The surface covered here is a strongly acidic face built from helices of a plant protein. Asp103, Glu106, Asp110 and Asp113 line one part of it, and Asp129, Asp139, Asp142, Glu146 and Glu150 line another. Between them lie smaller or less charged residues: Leu107, Thr114, Val117, Gln132, Gly133, Ser135, Ser136 and Thr143. The target is a pectinesterase inhibitor domain-containing protein from Pentapetalae, a member of a family best known for restraining enzymes that modify pectin in plant cell walls.

Everything below, structures and binding outcomes alike, is computed rather than measured, and experiments could disagree.

Target sequence: MKYPKPLIYSYLCLLSLFFYSSLPSDLVHQTCQKLADSDPKLKYDFCVAGLESDPKSPTASLKELGAISVMQTISNATYLQSYIFNLLEDIRFDPYSKACLKDCLELYSDATDTLRVALDHFNTKHYSDAKQGFSSAMDASDTCEEGFMEKKGEASPLTKEDDSFFQLCAMDLAFGTILER

The binder is a 71-residue miniprotein that meets this face with its first two helices. Helix 1 brings a row of basic residues, with Phe7, Leu11 and Leu25 among them. Helix 2 adds Lys38, Phe39, Leu42, His45, Tyr49 and Arg52. Each variant below is compared with the template, meaning the best design so far.

Starting binder, the first template: MSPRDRFRRRLLRRAVKMSARLERLRHDYGRDDERARKFEHLLRHALNYFERQFPGNEDDEREVRELRRGI

The two are predicted to dock like this:
């Protein structure tokens, strides 16, 4: 019988549309769309995938999504320190590249501490101070890349990682801006 | 020394390193070079954060003034 199935499907579809519209996941997509529209370096899919990787995101408030974003940025900076440390064990890097890698390691160590202070400001609703920390931490990626690009013929082994960290900081800044109100 | 004091000292030391690097970039490529201008912005940004995060130390304030004078 086709009639009972269309009626049941129709109710489920309506409940799904209502439920979908009311979910915090709409907030993730709304936030990521707004951010990607205002910053051409920030990719919408990167933003969504990052936030949705946390199991708390589907039911998170805007402030909670912001805190998730900052914690992911801290985790990423911590991972980068381990990643760079392992690269320093690679004998293929010349002395200049090794010096750049050591500088990047220090930059991401400082960024981790900067972000922890910024997270405290964020959690206590001092969003202006938090944004200053996010912006300062973001400089780690640019400073790391500039070191490699200063000498012609040197290729950065961290360009993808530095871009990802930059995007995470950009997300954090966006949350700070939205929440300042 | 506290973790906060270690962090403060690391940031100030990095700003000093950045200032020396800015001088080197300007010497090698000129004041209007894009790399030199980028580092000028990065250094100014680092000093702004430092002053906001760690106010009230006279020695730090004096050193930051000297670093800004070099920009």
């Amino acid at each position: 019988m086709k009639y009972p199935k269309p009626l049941i499907y129709s109710y489920l579809c309506l409940l799904s549309l209502f439920f979908y519209s009311s979910l915090p996941s709409d907030l993730v997509h709304q936030t990521c769309q707004k951010l990607a529209d205002s910053d051409p370096k920030l990719k919408y899919d990167f933003c969504v995938a990052g936030l949705e990787s946390d199991p708390k995101s589907p039911t998170a408030s805007l402030k909670e999504l912001g805190a998730i974003s900052v914690m992911q940025t801290i985790s990423n900076a911590t991972y980068l320190q381990s990643y760079i440390f392992n690269l320093l064990e690679d004998i293929r890097f010349d002395p200049y590249s090794k010096a750049c890698l050591k500088d990047c390691l220090e930059l991401y160590s400082d960024a981790t501490d900067t972000l922890r202070v910024a997270l405290d400001h964020f959690n206590t609703k001092h969003y202006s101070d938090a944004k200053q920390g996010f912006s300062s931490a973001m400089d780690a990626s640019d400073t790391c890349e500039e070191g490699f690009m200063e000498k012609k013929g040197e290729a950065s082994p961290l360009t993808k990682e530095d871009d990802s960290f930059f995007q995470l900081c950009a997300m954090d800044l966006a949350f700070g801006t939205i929440l300042e109100r | 020394m506290s973790p906060r004091d270690r962090f403060r000292r690391r940031l100030l030391r990095r700003a000093v390193k950045m200032s020396a690097r800015l001088e080197r970039l300007r010497h090698d490529y000129g004041r209007d070079d894009e790399r030199a201008r980028k580092f000028e912005h990065l250094l100014r940004h680092a000093l702004n954060y430092f002053e906001r995060q760690f106010p009230g130390n006279e020695d730090d304030e004096r050193e930051v003034r000297e670093l800004r004078r070099g920009i």

### Variant 1: positions 7, 12, 14 and 63

The mutations are Phe7 to Leu, Leu12 to Arg, Arg14 to Asn and Glu63 to Ile. In the template, Phe7 packs against the target's Asp113 and Thr114, while Arg14 lies against Leu107 and forms a salt bridge with Asp110. Leu12 and Glu63 have no steady contact with the target.

Probably, this set of mutations leaves the binder binding the target much less tightly. The model finds no placement it trusts, so there are no new contacts to read. Asn14 has no charge with which to answer Asp110, which may contribute, but the four changes can't be separated. The template stays.

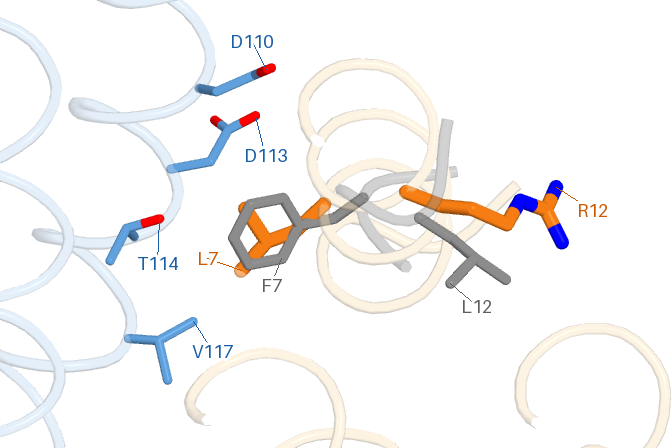
Close-up of Phe7 to Leu and Leu12 to Arg, with the target's Asp110, Asp113, Thr114 and Val117; old side chains are gray, new ones orange and target residues blue. Only one of the repeated predictions is pictured each time, with dashes for its possible hydrogen bonds; only those that persist from model to model count as bonds in the text.

### Variant 2: positions 7, 14, 45 and 52

Phe7 to Leu returns, now with Arg14 to Tyr, His45 to Pro and Arg52 to Gln. His45 hydrogen-bonds to and packs on the target's Ser135 and Asp139. Arg52 hydrogen-bonds to Ser128, pairs with Asp129 and rests on Gln132. Phe7 and Arg14 have the contacts described above.

Versus the template, this combination is predicted to bind far worse. Again the binder has no dependable position on the target. Two positive charges are gone from an interface that faces acid, and proline tends to disrupt a helix; either could plausibly matter. The template is unchanged.

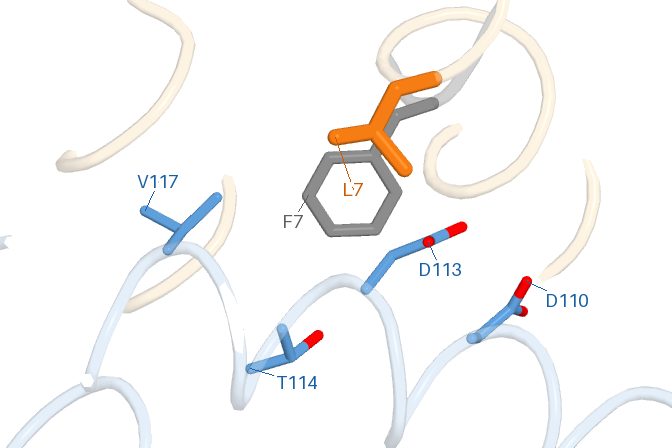
Close-up of Phe7 to Leu, with the variant laid onto the earlier design's pose, near the target's Asp110, Asp113, Thr114 and Val117.

### Variant 3: positions 17, 21, 39 and 42

Here the mutations are Lys17 to Gln, Arg21 to Val, Phe39 to Leu and Leu42 to Met. Lys17 pairs with the target's Glu106, and Arg21 bridges Asp103 and Glu150. On helix 2, Phe39 packs on Thr143 and Glu146, and Leu42 on Asp139 and Thr143.

The four-part change is expected to hurt binding badly. The modelled complex is too uncertain to assign contacts. A likely factor is the loss of two positive charges that face three acidic residues, though the changes on helix 2 can't be ruled out. The template carries on as before.

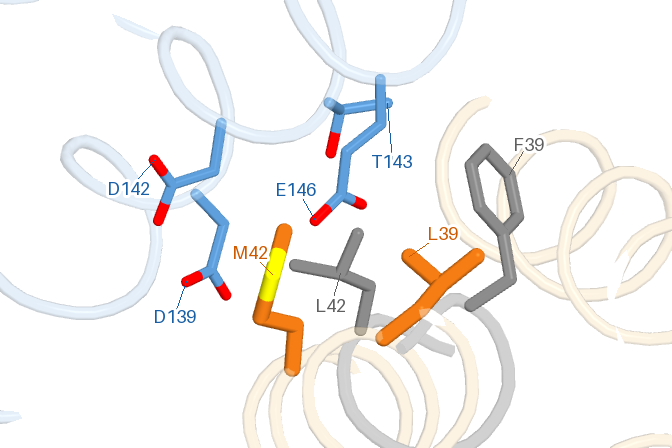
Close-up of Leu42 to Met and Phe39 to Leu, with the target's Asp139, Asp142, Thr143 and Glu146.

### Variant 4: positions 7, 38, 42 and 49

This variant combines Phe7 to Ser, Lys38 to Arg, Leu42 to Ala and Tyr49 to Trp. Lys38 packs on the target's Asp142 and Glu146 and forms a salt bridge with Asp142. Tyr49 sits against Thr114, Gln132, Gly133 and Ser136.

The verdict on this set is sharply reduced binding, as predicted. The binder shifts on the surface. Ser7 loses steady contact, and Ala42 keeps only a faint touch on Asp139. Arg38 now pairs with Glu146 instead of Asp142, while Trp49 gains Val117 but gives up Ser136. Elsewhere, Arg10 loses its salt bridge with Asp110 and Arg52 its hydrogen bond to Ser128. The smaller side chains at 7 and 42 probably leave less to pack with. The template remains in place.

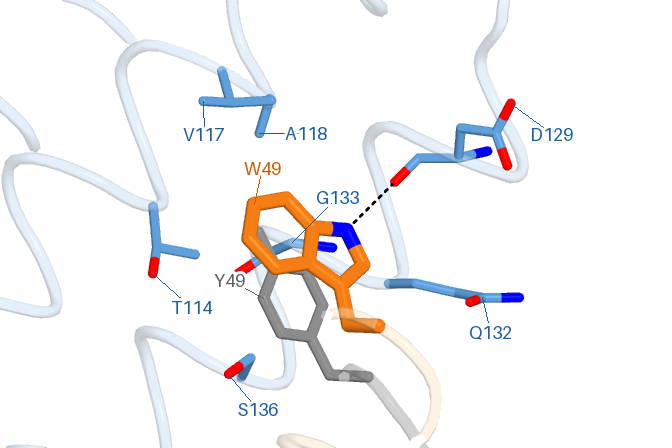
Close-up of Tyr49 to Trp, with the target's Thr114, Val117, Ala118, Asp129, Gln132, Gly133 and Ser136.

### Variant 5: positions 25 and 39

Only two mutations are made: Leu25 to Ala and Phe39 to Leu. Leu25 packs on the target's Glu150, and Phe39 on Thr143 and Glu146.

Probably, this pair leaves the binder binding the target about as tightly as before. Ala25 no longer makes steady contact, but Leu39 now packs on Glu150, as does Tyr29. Arg21 adds a side-chain hydrogen bond to the backbone of Thr143, and Leu42 reaches Asp142, while Leu11 loses its packing on Asp110. The new contacts around Glu150 may make up for the loss of Leu25. With no gain predicted, the template is kept.

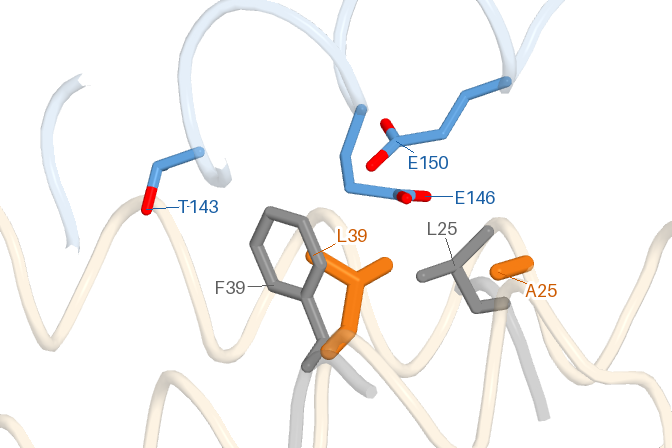
Close-up of Phe39 to Leu and Leu25 to Ala, with the target's Thr143, Glu146 and Glu150.

### Variant 6: positions 35 and 53

The mutations are Arg35 to Gly and Gln53 to Lys, both on helix 2. Neither old residue does much at the interface: Arg35 grazes the target's Glu146, Met149 and Glu150, and Gln53 grazes Val117 and His121.

Versus the template, this pair is predicted to bind far worse, and the model can't place the binder reliably. Such light contacts don't explain so large a drop. Glycine does make helices more flexible, so part of the cost may lie in the binder's own fold. The template stands.

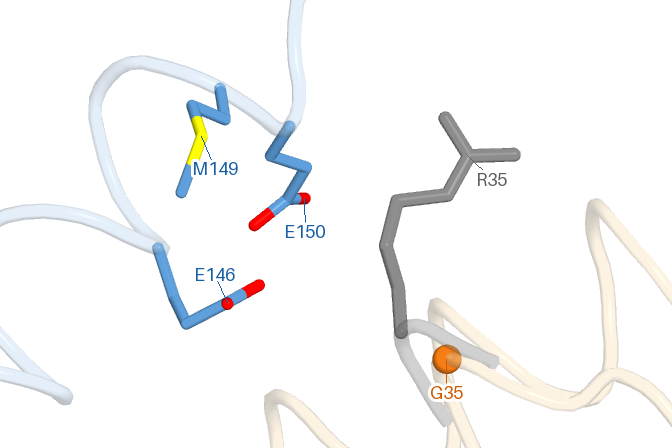
Close-up of Arg35 to Gly, with the variant laid onto the earlier design's pose, near the target's Glu146, Met149 and Glu150.

### Variant 7: positions 7, 15, 25 and 39

Leu25 to Ala and Phe39 to Leu come back together, joined by Phe7 to Leu and Ala15 to Gln. The old contacts at 7, 25 and 39 are those already described; Ala15 has no steady contact with the target.

The four-part change is predicted to help binding, and this variant becomes the new template. Leu7 keeps its packing on Asp113 but not on Thr114. Leu39 packs on Glu146 and Glu150, Tyr29 also packs on Glu150, and Leu42 adds Asp142. The mutations at 25 and 39 were about neutral as a pair, so the improvement seems to need Leu7, Gln15 or both. The contacts don't show which.

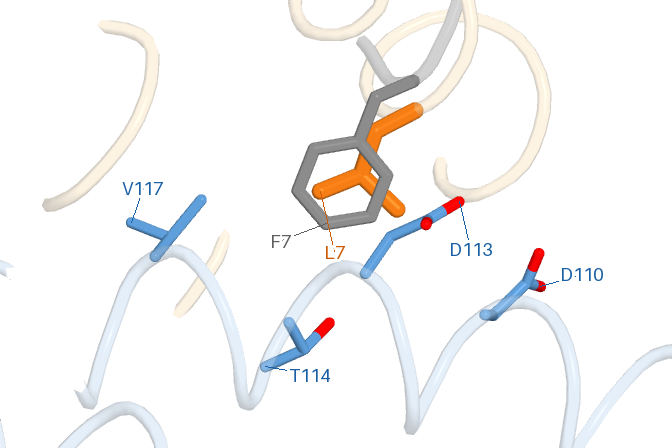
Close-up of Phe7 to Leu, with the target's Asp110, Asp113, Thr114 and Val117.

### Variant 8: positions 6 and 29

To the new template come Arg6 to Ser and Tyr29 to Phe. Arg6 has no steady contact with the target. Tyr29 packs on Glu150, and its side chain hydrogen-bonds to that residue's backbone.

The verdict on this pair is improved binding, by prediction, and both mutations are carried forward. Phe29 gives up the hydrogen bond but still packs on Glu150, while Gln53 picks up a hydrogen bond to the target's His121. The aromatic ring may therefore matter more at 29 than the hydroxyl, although the part played by Ser6 is not isolated.

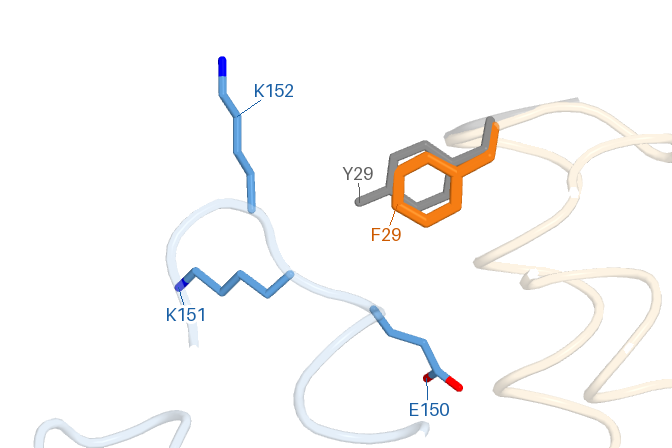
Close-up of Tyr29 to Phe, with the target's Glu150, Lys151 and Lys152.

### Variant 9: positions 7, 38, 45 and 53

The mutations are Leu7 to Arg, Lys38 to Arg, His45 to Ser and Gln53 to Arg. In the current template Leu7 packs on the target's Asp113, Lys38 holds Asp142 and Glu146, His45 engages Ser135 and Asp139, and Gln53 hydrogen-bonds to His121.

Probably, this set leaves the binder binding the target much less tightly. No trustworthy arrangement emerges, so the fate of each contact is unknown. Added positive charge might look attractive beside so much acid, but here it doesn't rescue the design. Serine is also smaller than histidine and may reach less of the surface. The template is retained.

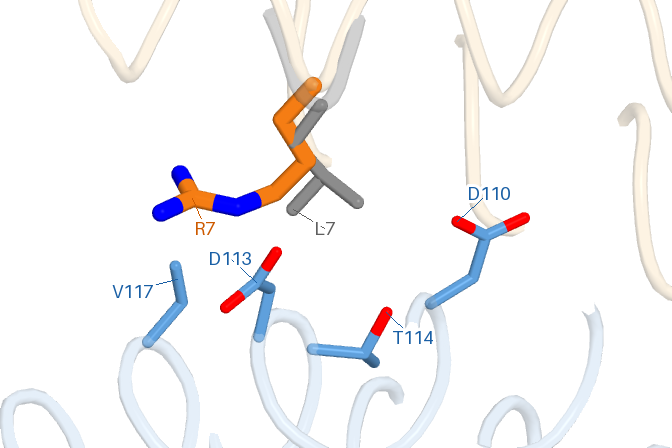
Close-up of Leu7 to Arg, with the variant laid onto the earlier design's pose, near the target's Asp110, Asp113, Thr114 and Val117.

### Variant 10: positions 21, 35, 49 and 52

This variant carries Arg21 to Asn, Arg35 to Lys, Tyr49 to Phe and Arg52 to Thr. Arg21 bridges the target's Asp103 and Glu150, and Arg52 serves Ser128, Asp129 and Gln132. Tyr49 packs on Thr114, Gln132, Gly133 and Ser136, while Arg35 makes only light contact.

Versus the template, this variant is predicted to bind far worse. Phe49 keeps all of Tyr49's packing, and Lys35 gains contact with Met149 and Glu150, including a side-chain hydrogen bond to the backbone of Met149. But Asn21 only brushes Glu150, Thr52 only brushes Gln132, and Gln53 loses His121. The missing salt bridges at 21 and 52 are the likeliest reason. The template does not change.

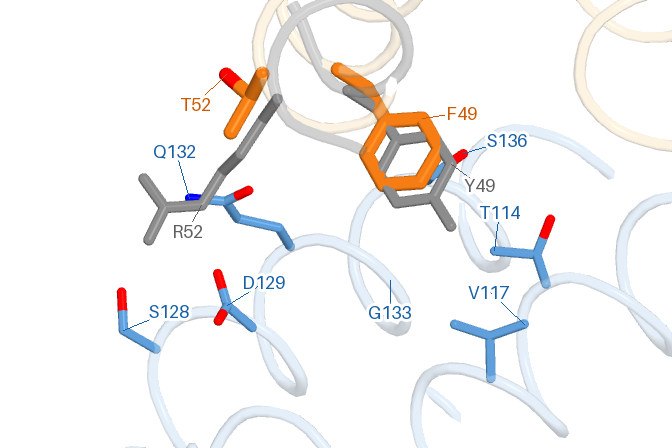
Close-up of Tyr49 to Phe and Arg52 to Thr, with the target's Thr114, Val117, Ser128, Asp129, Gln132, Gly133 and Ser136.

### Variant 11: positions 17 and 49

The mutations are Lys17 to Arg and Tyr49 to His. Lys17 pairs with the target's Glu106, and Tyr49 packs across Thr114, Gln132, Gly133 and Ser136.

The double change is predicted to hurt binding, plainly but less severely than many of the others. Arg17 keeps the salt bridge with Glu106. His49 gains hydrogen bonds to Gln132 and Ser135, but no longer packs on Thr114 or Gly133. Leu42 trades Asp139 for Glu146, and Gln53 loses His121. The smaller ring at 49 may cost more packing than its hydrogen bonds repay. The template holds.

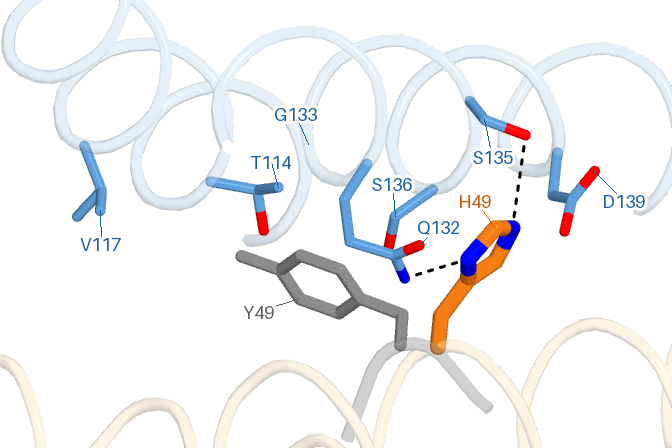
Close-up of Tyr49 to His, with the target's Thr114, Val117, Gln132, Gly133, Ser135, Ser136 and Asp139.

### Variant 12: positions 14 and 38

Here Arg14 to Ile joins Lys38 to Asn. In the current template Arg14 forms salt bridges with the target's Asp103 and Glu106 and packs on Leu107. Lys38 pairs with Asp142 and also packs on Glu146.

The verdict on this pair is strongly reduced binding, again a prediction. The model offers no credible pose. Both mutations remove a positive charge that faces acid, which fits the result, though neither was tried alone. The template is still the one from variant 8.

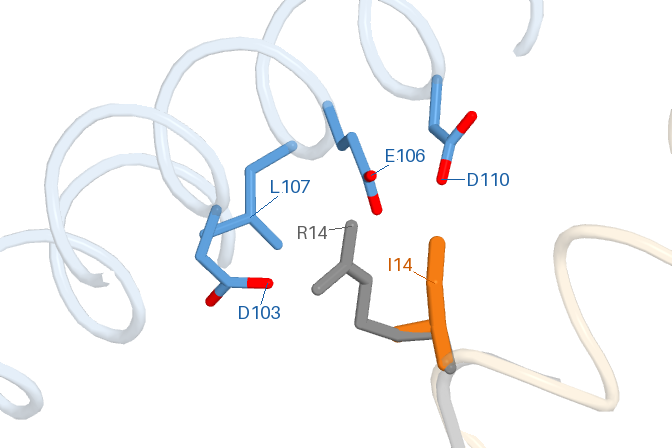
Close-up of Arg14 to Ile, with the variant laid onto the earlier design's pose, near the target's Asp103, Glu106, Leu107 and Asp110.

### Variant 13: positions 14, 21, 42 and 49

Four mutations come together: Arg14 to Pro, Arg21 to Val, Leu42 to Arg and Tyr49 to Trp. The two arginines pair with acidic residues of the target, Leu42 packs on Asp139, Asp142 and Thr143, and Tyr49 covers the patch around Gln132 and Gly133.

Probably, this combination leaves the binder binding the target much less tightly. The binder adopts a different pose. Arg42 forms salt bridges with Glu106, Asp110 and Asp113, and Val21 packs on Thr114, Val117 and Gln132. Trp49 moves to Asp103, and the backbone of Pro14 hydrogen-bonds to Ser136. The new salt bridges evidently don't make up for the loss of the old arrangement in the model. The template is kept.

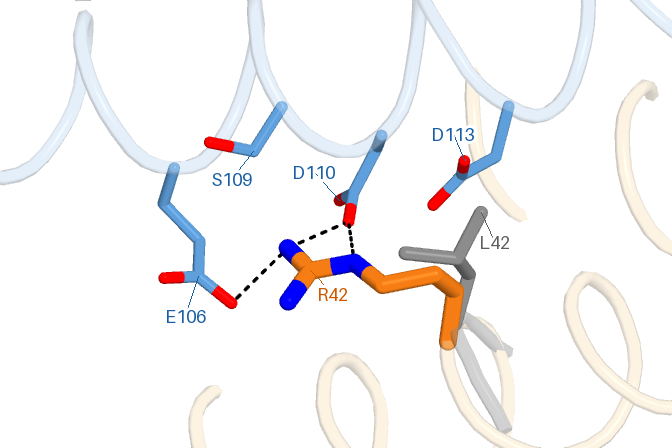
Close-up of Leu42 to Arg, with the old binder laid onto the new pose, near the target's Glu106, Ser109, Asp110 and Asp113.

### Variant 14: positions 7 and 21

Leu7 to Phe restores the original residue at 7, and Arg21 to Ser accompanies it. Leu7 packs on the target's Asp113; Arg21 bridges Asp103 and Glu150.

Versus the template, this pair is predicted to bind far worse, with no settled pose to inspect. Serine can't replace arginine's charge between two acidic residues, which may explain much of the drop. How much Phe7 adds is unclear. The template remains.

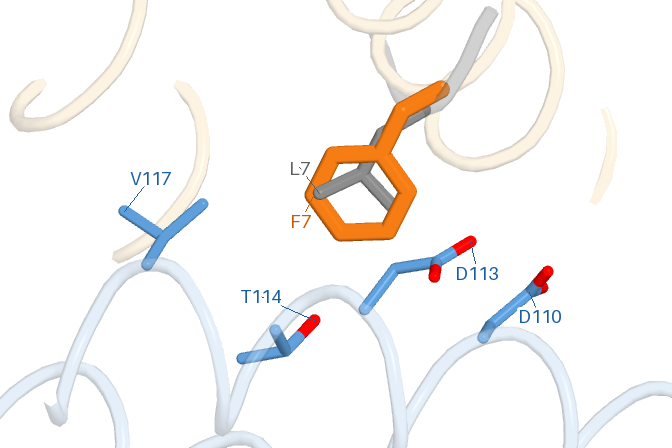
Close-up of Leu7 to Phe, with the variant laid onto the earlier design's pose, near the target's Asp110, Asp113, Thr114 and Val117.

### Variant 15: positions 38, 39, 52 and 53

The mutations, all on helix 2, are Lys38 to Arg, Leu39 to His, Arg52 to Tyr and Gln53 to Phe. Leu39 packs on the target's Glu146 and Glu150, and Gln53 hydrogen-bonds to His121. Lys38 and Arg52 form salt bridges with Asp142 and Asp129.

This four-part change is predicted to hurt binding severely, even though contacts are plentiful. Arg38 pairs with Glu146 rather than Asp142. His39 keeps its packing and hydrogen-bonds to Glu150. Tyr52 hydrogen-bonds to Asp129 but loses the salt bridge and Ser128, and Phe53 packs on His121, Asp129 and Gln132. The lost charge at 52 may matter, but the contacts alone don't account for the size of the drop. The template is untouched.

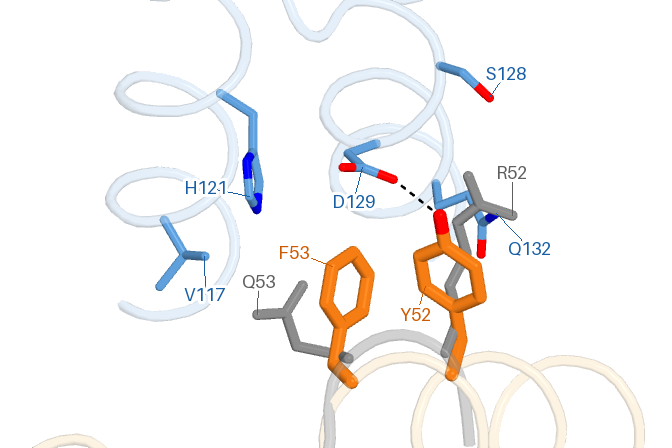
Close-up of Arg52 to Tyr and Gln53 to Phe, with the target's Val117, His121, Ser128, Asp129 and Gln132.

### Variant 16: positions 29 and 52

The mutations are Phe29 to Met and Arg52 to Lys. Phe29 packs on the target's Glu150. Arg52 hydrogen-bonds to Ser128, pairs with Asp129 and packs on Gln132.

The verdict on this pair is much reduced binding, according to the model, which finds no convincing pose. Lysine keeps the positive charge, so charge alone may not be enough at 52; the loss of the aromatic ring at 29 is an equally open explanation. The template stays put.

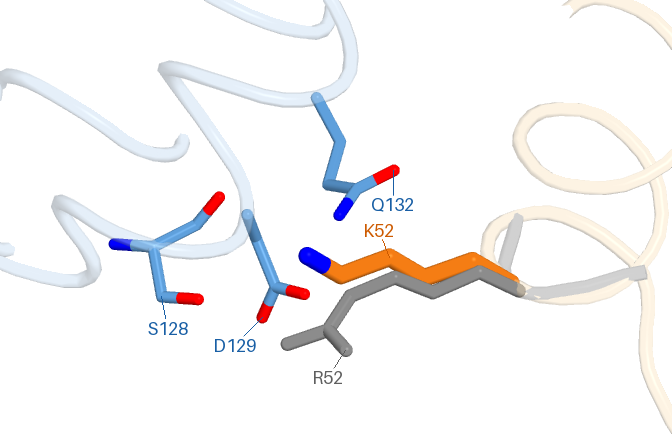
Close-up of Arg52 to Lys, with the variant laid onto the earlier design's pose, near the target's Ser128, Asp129 and Gln132.

### Variant 17: positions 11, 14, 29 and 42

This variant brings Leu11 to Met, Arg14 to Tyr, Phe29 to Met and Leu42 to Ile. Leu11 only grazes the target's Asp110 and Thr114. Arg14 pairs with Asp103 and Glu106, Phe29 packs on Glu150, and Leu42 packs on Asp139, Asp142 and Thr143.

Probably, these mutations leave the binder binding the target much less tightly. The pose is once more unreliable. Losing Arg14's charge beside two acidic residues is a reasonable suspect, but the other three changes can't be cleared. The template survives.

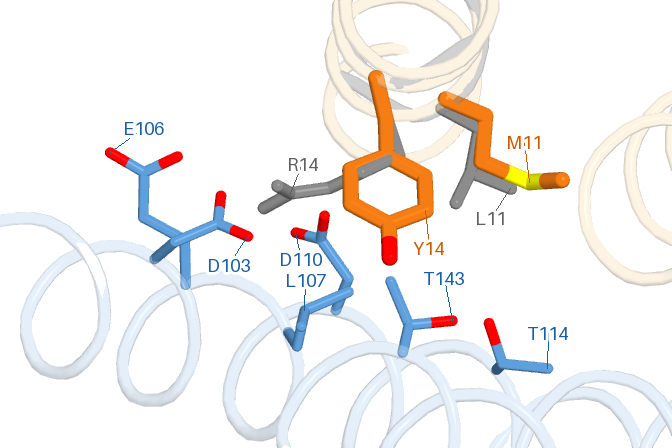
Close-up of Arg14 to Tyr and Leu11 to Met, with the variant laid onto the earlier design's pose, near the target's Asp103, Glu106, Leu107, Asp110, Thr114 and Thr143.

### The best design, and what this target wants

The best design overall is variant 8, which is predicted to bind far better than the starting binder. It differs from it by six mutations: Arg6 to Ser, Phe7 to Leu, Ala15 to Gln, Leu25 to Ala, Tyr29 to Phe and Phe39 to Leu.

Final binder: MSPRDSLRRRLLRRQVKMSARLERARHDFGRDDERARKLEHLLRHALNYFERQFPGNEDDEREVRELRRGI

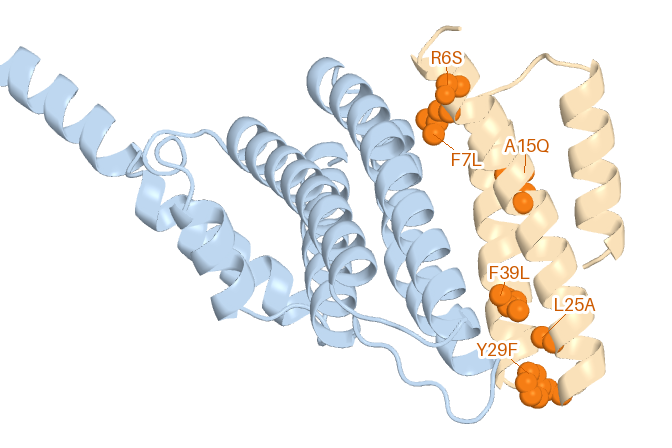
The whole final complex, with the target in pale blue, the binder in pale orange and the side chains that differ from the start as orange spheres.

Above all, the predictions favor positive charge placed to meet the target's acidic residues. On helix 1, Arg10, Arg14, Lys17 and Arg21 face Asp103, Glu106, Asp110, Asp113 and Glu150. On helix 2, Lys38 faces Asp142 and Arg52 faces Asp129. Every variant that replaces Arg14, Arg21, Lys38 or Arg52 is predicted to be far worse, even when Lys38 becomes arginine or Arg52 becomes lysine. Other mutations were always present, so the cost of each one is uncertain. At 17, arginine keeps the salt bridge, but its own effect is not isolated.

Between the charges, the predictions favor side chains that fit closely. Leucine suits 42, where methionine, alanine, arginine and isoleucine all appear in much weaker variants. Leucine at 7 and 39 belongs to the best design, though it also appears in poor combinations. At 29 an aromatic ring looks useful: phenylalanine is in the best design, while both variants with methionine fare badly. Tyr49 and His45 cover the more polar patch around Gln132, Ser135 and Ser136, and no replacement tried at either brought a gain.

The things to avoid are trading away the basic residues, putting proline or glycine into the contacting helices, and assuming that more contacts or more positive charge must help. Several variants gained contacts and were still predicted to bind worse. Since most mutations were tested in groups, the single changes at 14, 21, 42 and 52 would be the most instructive to test next.